The target, a plant O-methyltransferase dimerisation domain-containing protein from rosids (possibly a single domain of it): MGSDQLEVIVDLKRPKQEESFCYAVQLLSTNILIKSLQATIELGIFDIIAKAGEGAKLSALEIVAQLPTNNLDAVVMVDRILRMLAGHSVLTCSVVADNQRVYSHNNVSKCFVTHEDGVSLGSLISLLDDKVYSDSWGRKCGWRHV

The starting design, a 94-residue minibinder: SAIEAQYEKMKALVQNRDGTLAQVEERIVGFERALIDSGASRGSIQAFRLAIPPMRRFIRLQAEKRNGSAEDQAYLARMRRNIINTGKFIVQQQ

Here is the predicted structure of the unmutated complex.
């Protein structure tokens, strides 16, 4: 075995090990990300931001004010969900005066805005979230014996 | 356009409950081919490919539950609507 191959192996260990751990943790949280995205779509939040005009930046409070709810905890929950999405670049989060978080569309979140005939990429997510599809995959791979 | 033509063929098959698996496979090939030949984005092609397994399952389930309960028919109607709307979204991206 040549010394070049040994040096390459040593060089890859330290930086790649931390990146691999972070990536593995990210994979474990993917289900939470998808559920957060589905909740945001179902609540119509992307459409609320779009209706506010191009470039609009809305706080969680301003968004919840347009939802059919009187639950005060909804603001905290919506803000937490939108921060999760923004942390994955699904939406843009900015901080304005008084450390207030505001949310705006990016090119990813625009895919989930409902257009004139009621269609968006949300229809594909609804197809992929089907319980029968998920259960069938688990059975084929033998995961259900847990 | 060729993409629109293939979408309308697939939509008609799904809406009229005439679809066999073989017919759906033909439409899948036709729509995917039209996307590729038209130079559609990698994202559009990938979105369609993600929808293929649910479309196949829908056709099988529609045949299996032809005389199913009202709950079965409501579920099938939701799947049908989502398939049609996914295809329409992909067409609109072109």
């Amino acid at each position: 075995m040549g010394s070049d191959q040994l040096e390459v192996i040593v060089d890859l260990k330290r930086p790649k090990q931390e990146e691999s751990f972070c990536y593995a943790v990210q994979l474990l949280s993917t289900n939470i990300l998808i559920k957060s995205l589905q909740a945001t779509i179902e609540l119509g939040i992307f459409d609320i931001i779009a209706k506010a005009g191009e470039g609009a930046k809305l706080s969680a409070l301003e968004i919840v004010a347009q939802l059919p709810t009187n639950n005060l905890d909804a603001v905290v929950m919506v803000d937490r969900i939108l921060r999760m999405l923004a942390g994955h670049s699904v939406l843009t989060c900015s901080v304005v005066a008084d450390n207030q978080r505001v949310y705006s569309h990016n090119n990813v979140s625009k895919c989930f805005v409902t257009h004139e005939d009621g269609v968006s990429l949300g229809s594909l997510i609804s197809l992929l979230d089907d319980k029968v599809y998920s259960d069938s995959w688990g059975r084929k791979c033998g995961w259900r014996h847990v | 356009s060729a993409i629109e033509a293939q979408y309308e063929k697939m939509k008609a098959l799904v809406q009229n409950r005439d679809g066999t698996l073989a017919q759906v496979e033909e439409r899948i090939v036709g729509f995917e081919r039209a996307l590729i030949d038209s130079g559609a984005s990698r994202g559009s092609i990938q979105a369609f490919r993600l929808a293929i397994p649910p479309m196949r399952r829908f056709i099988r389930l529609q045949a299996e539950k032809r005389n199913g309960s009202a709950e079965d028919q409501a579920y099938l109607a939701r799947m049908r609507r989502n398939i049609i709307n996914t295809g329409k979204f992909i067409v609109q991206q072109q």

The site was a largely helical stretch of the target, with Leu121, Leu124, Leu127 and Leu128 forming a hydrophobic middle. A loop carrying Asp117 and Val119 lay toward one end, and Asp130, Val132 and Tyr133 toward the other. The binder met this surface with helices 3 and 4.

All structures and binding effects described here were computed, and none was measured. Each step was compared with the reference, meaning the best design up to that point.

## Step 1: Arg57Met + Gln92Arg

Consider Arg57Met + Gln92Arg, which improved predicted binding. On binder helix 3, Met57 gave up the arginine's salt bridge to target Asp130, kept the packing against Tyr133 and added Val132. On helix 4, Arg92 turned a hydrogen bond to target Asp117 into a salt bridge and lay against Val119, while binder Phe89 reached target Cys111. Either the nonpolar packing or the new charge pair could explain the gain. Both mutations entered the reference.

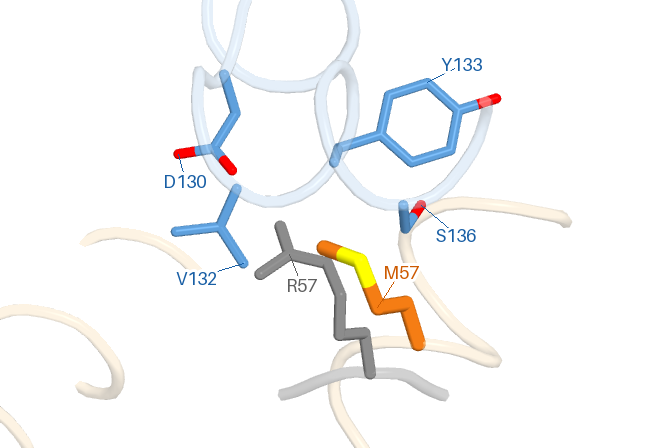
Arg57Met near target Asp130, Val132 and Tyr133, with the old side chain gray, the new one orange and target residues blue. Here and below, any dashes link polar atoms that lie close in one sampled model; the description keeps to bonds found in a majority of the models.

## Step 2: Leu50Trp + Pro54Asp

The computed effect of Leu50Trp + Pro54Asp was strongly unfavorable. Binder Leu50 had rested on target Leu124 and Leu128, and Pro54 on target Leu127 and Tyr133. The variant could not be placed reliably and was dropped. A bulky indole may have crowded the patch, or a carboxylate may have been costly to bury.

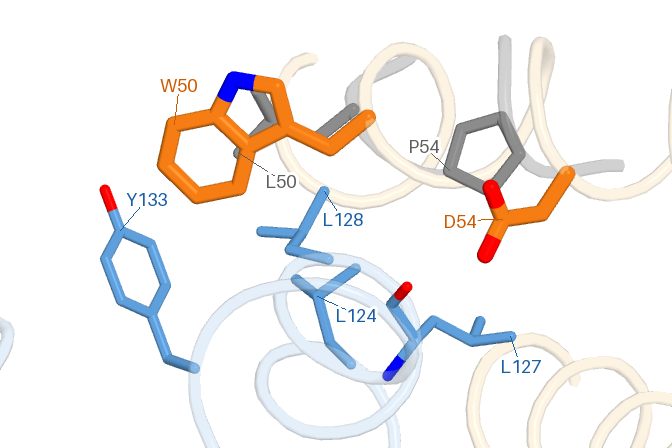
Leu50Trp + Pro54Asp with target Leu124, Leu127, Leu128 and Tyr133.

## Step 3: Ala51Val + Asn82Ser

On this prediction, Ala51Val + Asn82Ser would make binding weaker. Binder Ala51 had only grazed target Leu124 and Leu127, whereas valine packed against Leu127. Binder Ser82 touched that same leucine, as the asparagine had. These contacts did not explain the loss, and the reference stood.

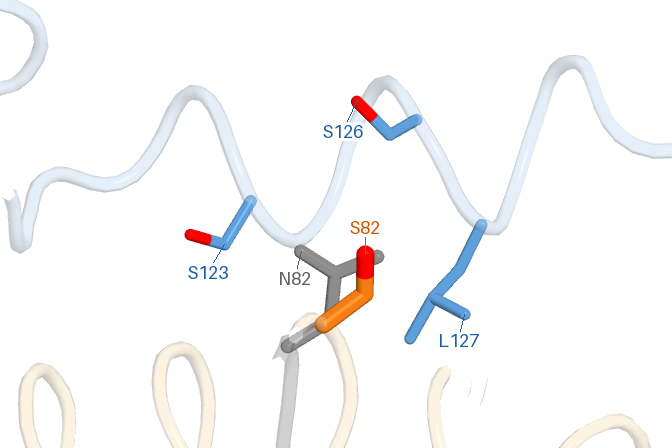
Asn82Ser with target Ser123, Ser126 and Leu127.

## Step 4: Ala47Asp + Leu50Ala + Arg60Gly + Phe89Gln

With Ala47Asp + Leu50Ala + Arg60Gly + Phe89Gln in place, predicted binding fell sharply, and no convincing complex emerged. Binder Phe89 had covered target Cys111, Ser120 and Leu121, so replacing it along with Leu50 probably removed much nonpolar packing. A charge near target Leu124, or a glycine loosening binder helix 3, may also have hurt. None was kept.

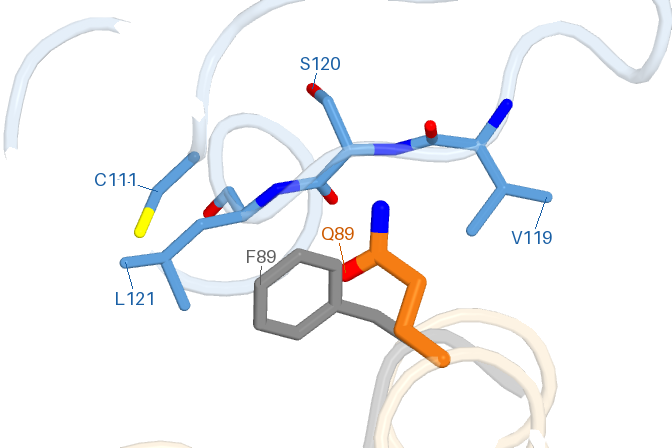
Phe89Gln, laid onto the earlier design's pose, with target Cys111, Val119, Ser120 and Leu121.

## Step 5: Ala47Lys + Leu50Val + Phe89Tyr + Arg92Phe

Take Ala47Lys + Leu50Val + Phe89Tyr + Arg92Phe, which greatly worsened modelled binding and was discarded. Its geometry was uncertain, but binder Phe92 could not have kept the salt bridge to target Asp117, and Val50 offered less reach toward the target leucines. The other two mutations added polar groups near nonpolar surface.

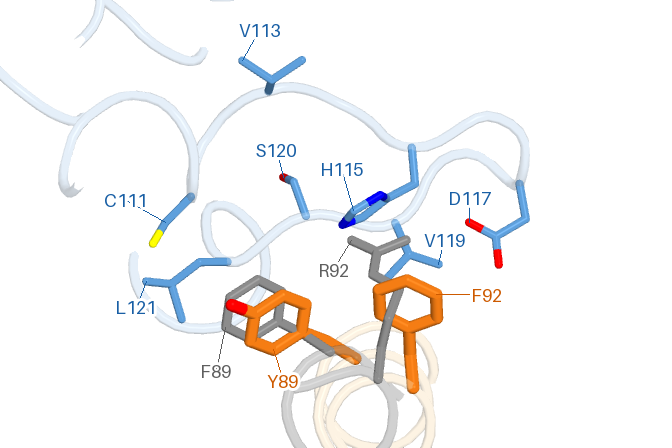
Phe89Tyr + Arg92Phe with target Cys111, Asp117, Val119 and Leu121.

## Step 6: Ala47Glu + Pro54Met

For Ala47Glu + Pro54Met, the predicted effect was very unfavorable, so the reference held. No dependable binding mode was found. Methionine may have been too long for the space binder Pro54 occupied against target Leu127 and Tyr133, or glutamate poorly suited beside target Leu124.

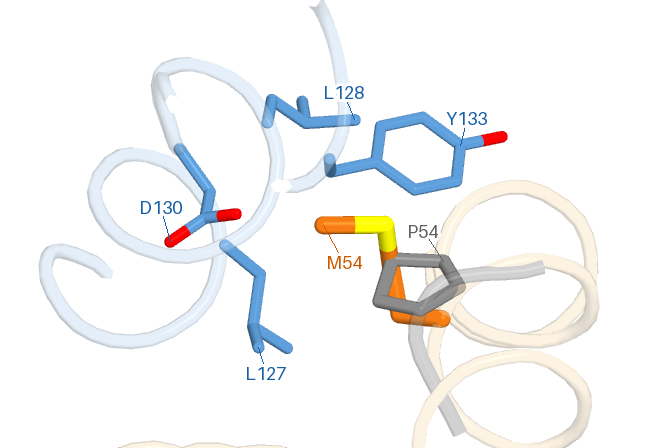
Pro54Met with target Leu127, Leu128, Asp130 and Tyr133.

## Step 7: Ala47Met + Leu50Ala + Ala51Ile + Met57Ile

As modelled, Ala47Met + Leu50Ala + Ala51Ile + Met57Ile would make binding far weaker. The binder lost its well-defined placement, and the set was dropped. All the replacements were nonpolar, which suggested a problem of shape: two marginal alanines grew, Leu50 shrank, and a branched residue replaced the flexible methionine facing target Val132 and Tyr133.

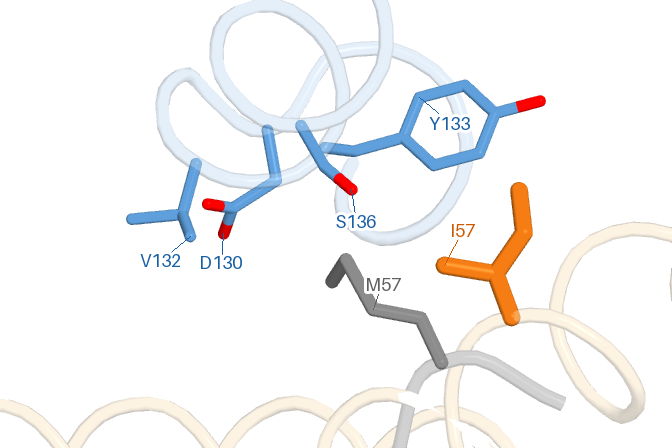
Met57Ile with target Asp130, Val132, Tyr133 and Ser136.

## Step 8: Ala47Leu + Pro53Leu

With Ala47Leu + Pro53Leu, computed binding dropped steeply, and neither was retained. Binder Ala47 had skimmed target Leu124, and Pro53 had leaned on target Tyr133. Larger side chains might have held helix 3 off the surface, though there was no trustworthy structure to show it.

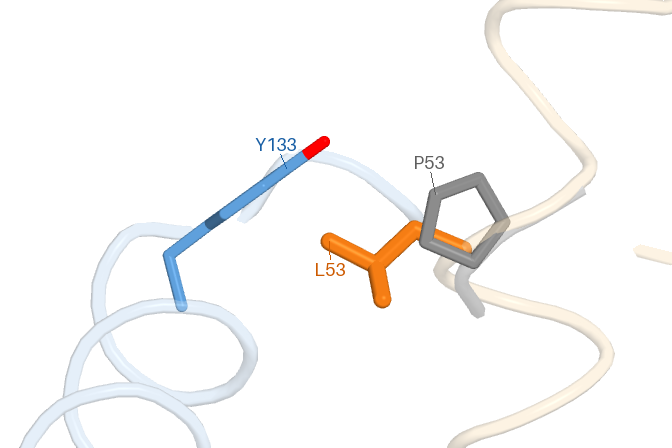
Pro53Leu with target Tyr133.

## Step 9: Asp18Asn + Met57Arg + Ala70Pro + Asn82Asp

Consider Asp18Asn + Met57Arg + Ala70Pro + Asn82Asp, which left predicted binding about the same. Binder Arg57 regained the salt bridge to target Asp130 and touched Val132 but not Tyr133, possibly an even trade. Binder Asp82 stayed against target Leu127, while positions 18 and 70 made no lasting contact. The reference was unchanged.

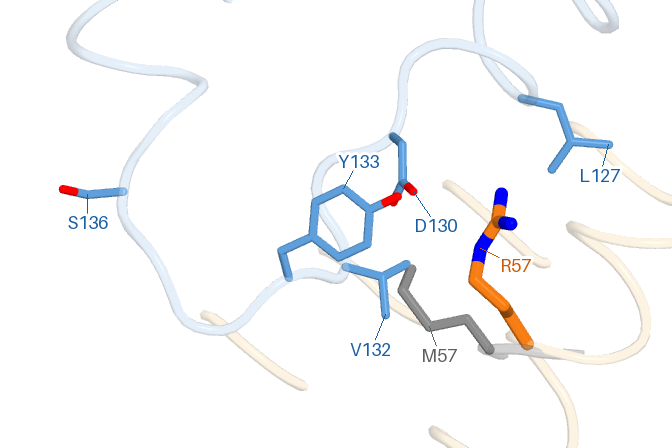
Met57Arg with target Asp130, Val132 and Tyr133.

## Step 10: Leu21Arg + Lys65Leu + Asp72Glu + Asn85Leu

The computed effect of Leu21Arg + Lys65Leu + Asp72Glu + Asn85Leu was favorable. Binder Asn85 had touched only target Val119, whereas leucine spread across Gly118, Val119 and Ser123. Nearby, binder Thr86 gained hydrogen bonding to target Ser123, and Phe89 picked up target Val119.

Leucine plausibly seated helix 4 more snugly against the loop. The other mutated residues had no steady contact with the target, but indirect contributions could not be excluded. All four were carried into the new reference.

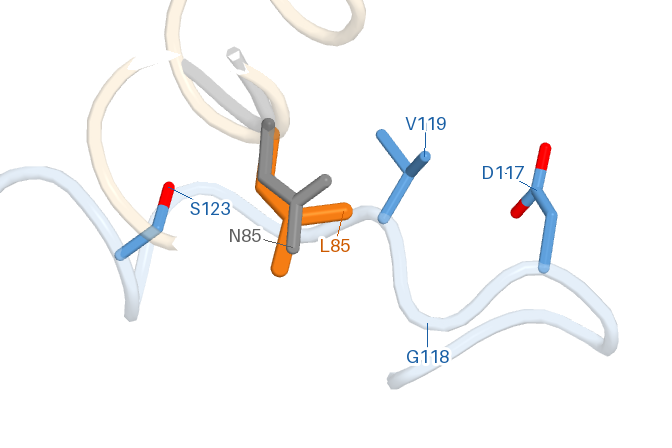
Asn85Leu with target Asp117, Gly118, Val119 and Ser123.

## Step 11: Ala47Pro + Pro53Val

By this calculation, Ala47Pro + Pro53Val would make binding much weaker, and the pair was set aside. Binder Pro47 still brushed target Leu124 and Val53 still met target Tyr133, but the distant Phe89 lost target Cys111. That seemed little for so large a loss; the new proline may have strained helix 3.

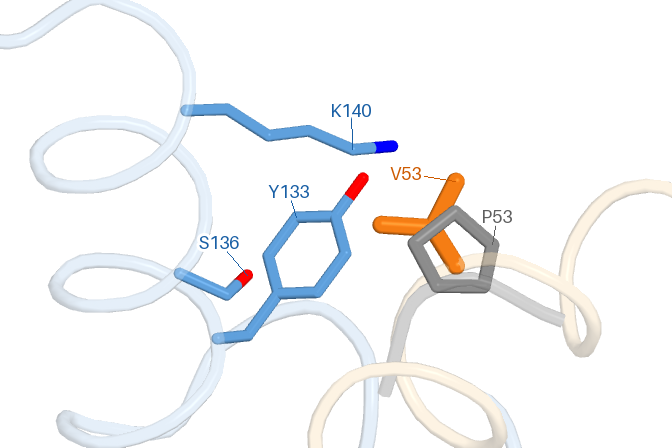
Pro53Val with target Tyr133, Ser136 and Lys140.

## Step 12: Leu85Val + Phe89Ala

With Leu85Val + Phe89Ala in place, expected binding fell a long way. Binder Val85 no longer reached target Gly118, and Ala89 lost target Cys111 and scarcely met Val119, Ser120 or Leu121. A new contact from binder Arg92 to target His115 apparently could not offset the missing hydrophobic bulk. The reference stayed.

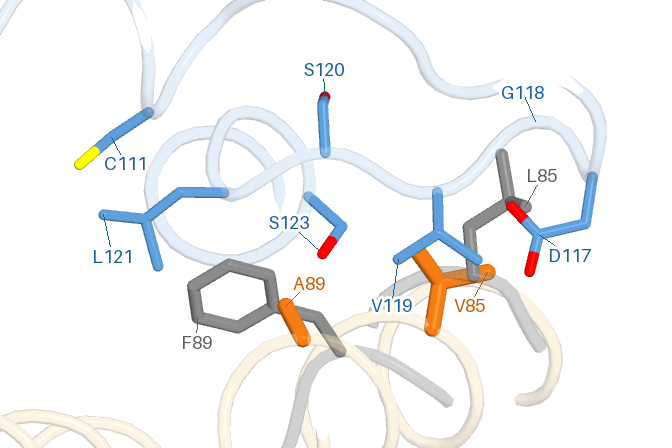
Leu85Val + Phe89Ala with target Cys111, Gly118, Val119, Leu121 and Ser123.

## Step 13: Leu50Phe + Ala51Glu + Met57Ile + Asn82Tyr

Take Leu50Phe + Ala51Glu + Met57Ile + Asn82Tyr, which severely worsened predicted binding. It gave no credible complex and was not kept. Binder Asn82 had fitted against target Ser123 and Leu127, so rings there and at position 50 may have overfilled the interface. Glu51 would also have brought charge toward the target leucines.

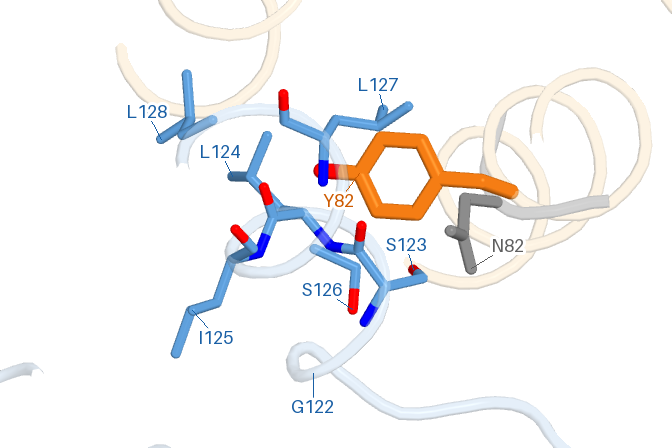
Asn82Tyr, laid onto the earlier design's pose, with target Ser123, Ser126 and Leu127.

## Step 14: Ala51Gly + Tyr75Leu + Asn82His + Ile83Met

For Ala51Gly + Tyr75Leu + Asn82His + Ile83Met, the modelled effect was strongly unfavorable. Binder Tyr75 had hydrogen-bonded to target Asp130 and packed against Val132; leucine, lacking the hydroxyl, lay against target Asp135 instead. Binder Met57 traded target Val132 for Trp137, and Pro53 lost target Tyr133, although binder His82 and Met83 still touched target Leu127. This end of the interface seemed to have slipped, and the variant was discarded.

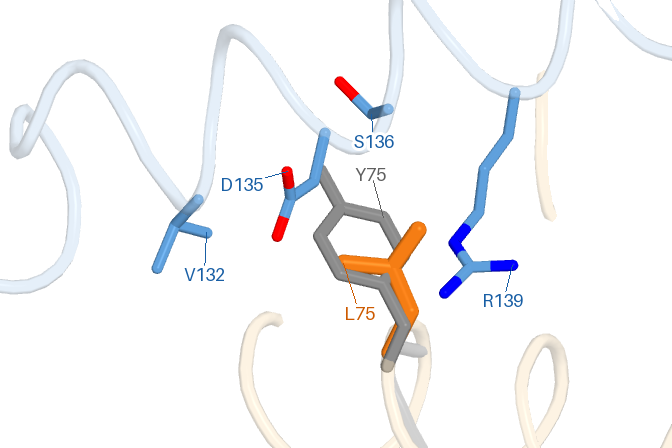
Tyr75Leu, with the old binder laid onto the new pose, near target Val132, Asp135, Ser136 and Arg139.

## Step 15: Ala51Ile + Pro54Ser + Leu61Tyr + Thr86Glu

On this prediction, Ala51Ile + Pro54Ser + Leu61Tyr + Thr86Glu would make binding far weaker, so none was adopted. Binder Thr86 had hydrogen-bonded to target Ser123 and the Leu124 backbone while packing against that leucine, a role that a long, charged glutamate was unlikely to fill. With the pose uncertain, the helix 3 mutations remained possible causes too.

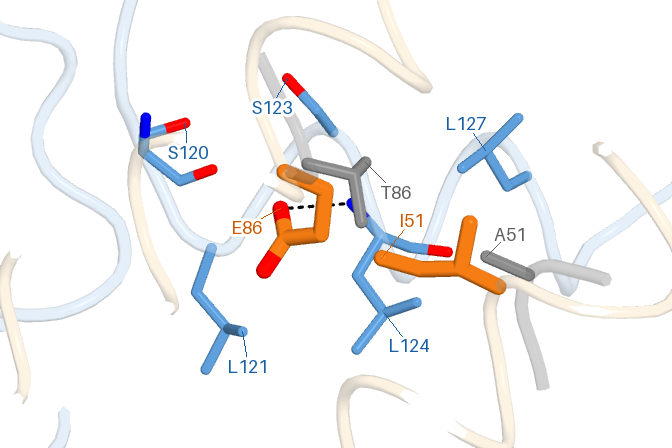
Ala51Ile + Thr86Glu with target Ser123, Leu124 and Leu127.

## Step 16: Pro53Val + Met57Phe

With Pro53Val + Met57Phe, computed binding stayed roughly level, and the reference held. Binder Val53 kept target Tyr133, while Phe57 kept the methionine's partners and added target Ser136. Binder Phe58 gained target Leu127, Asp130 and Tyr133, but Leu50 lost target Leu128. Valine's tolerance here pointed toward Ala47Pro as the trouble in step 11, unless Phe57 was compensating.

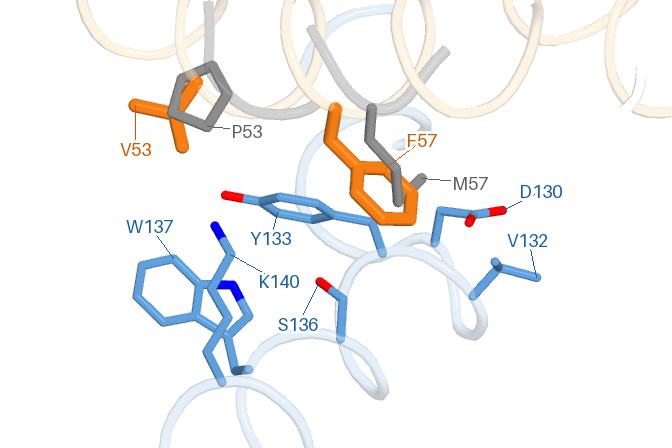
Pro53Val + Met57Phe with target Val132, Tyr133 and Ser136.

## Step 17: Ile83Leu + Arg92His

Consider Ile83Leu + Arg92His, which worsened predicted binding and was dropped. Binder Leu83 preserved the contact with target Leu127. His92, shorter than arginine and mostly neutral, kept target Val119 but lost the salt bridge to Asp117, the likelier cause.

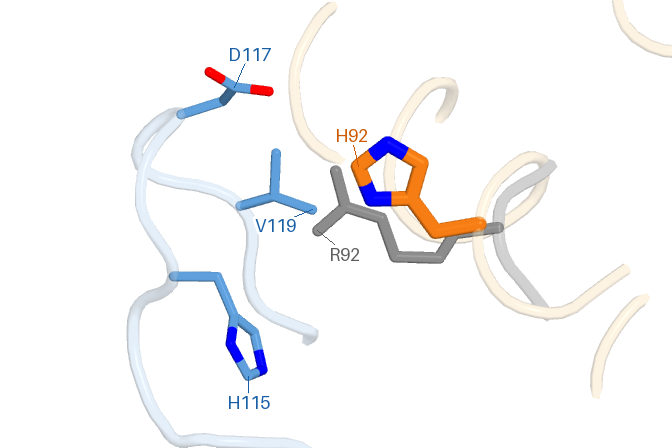
Arg92His with target His115, Asp117 and Val119.

## Step 18: Met57Leu + Leu85Phe + Phe89His + Arg92Gln

The computed effect of Met57Leu + Leu85Phe + Phe89His + Arg92Gln was very unfavorable. No reliable arrangement emerged, and nothing was carried forward. Binder position 85 had become bulkier, 89 more polar and 92 uncharged, which together probably spoiled the fit around target Asp117 and Val119. The share of Met57Leu was unknown.

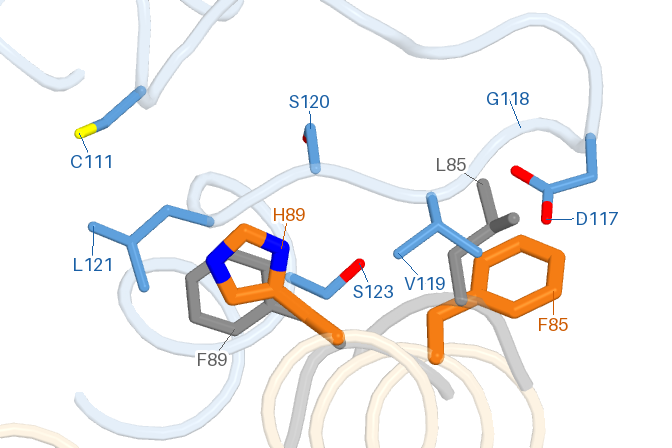
Leu85Phe + Phe89His with target Cys111, Asp117, Val119 and Ser123.

## The resulting design

The best design came from step 10 and carried Leu21Arg + Arg57Met + Lys65Leu + Asp72Glu + Asn85Leu + Gln92Arg. Its predicted binding was far better than the start's, and its interface was modelled with confidence.

Its sequence: SAIEAQYEKMKALVQNRDGTRAQVEERIVGFERALIDSGASRGSIQAFRLAIPPMRMFIRLQAELRNGSAEEQAYLARMRRNIILTGKFIVRQQ

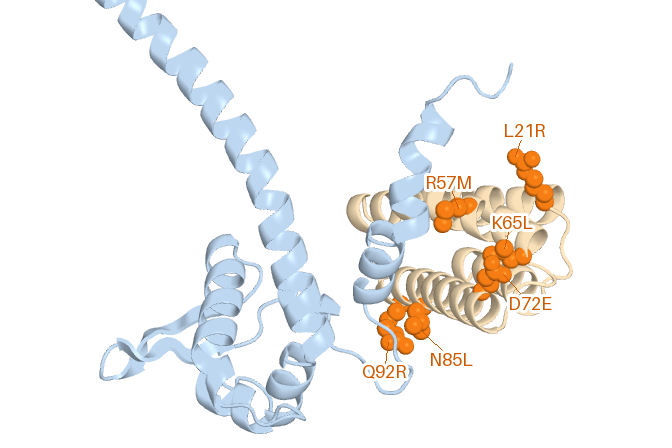
The whole final complex, with the target pale blue, the binder pale orange and side chains that differ from the start as orange spheres.

On binder helix 4, the predictions favored substantial nonpolar side chains, Leu85 and Phe89, around target Val119, with positively charged Lys88 and Arg92 paired to target Asp117. Compact Thr86 hydrogen-bonded to target Ser123 and Leu124, Asn82 and Ile83 covered target Leu127, and Tyr75 supplied a hydrogen bond to target Asp130.

On helix 3, they favored Leu50 and compact Pro54 over the target leucines, with Pro53 against target Tyr133 and alanines at 47 and 51. Binder position 57 was more permissive: methionine served, but variants carrying arginine or phenylalanine did about as well.

The predictions argued against adding bulk or charge over the leucine patch, trimming the binder's main hydrophobic side chains, or giving up the charge at 92. Because every step combined mutations, these preferences for individual positions remained inferences.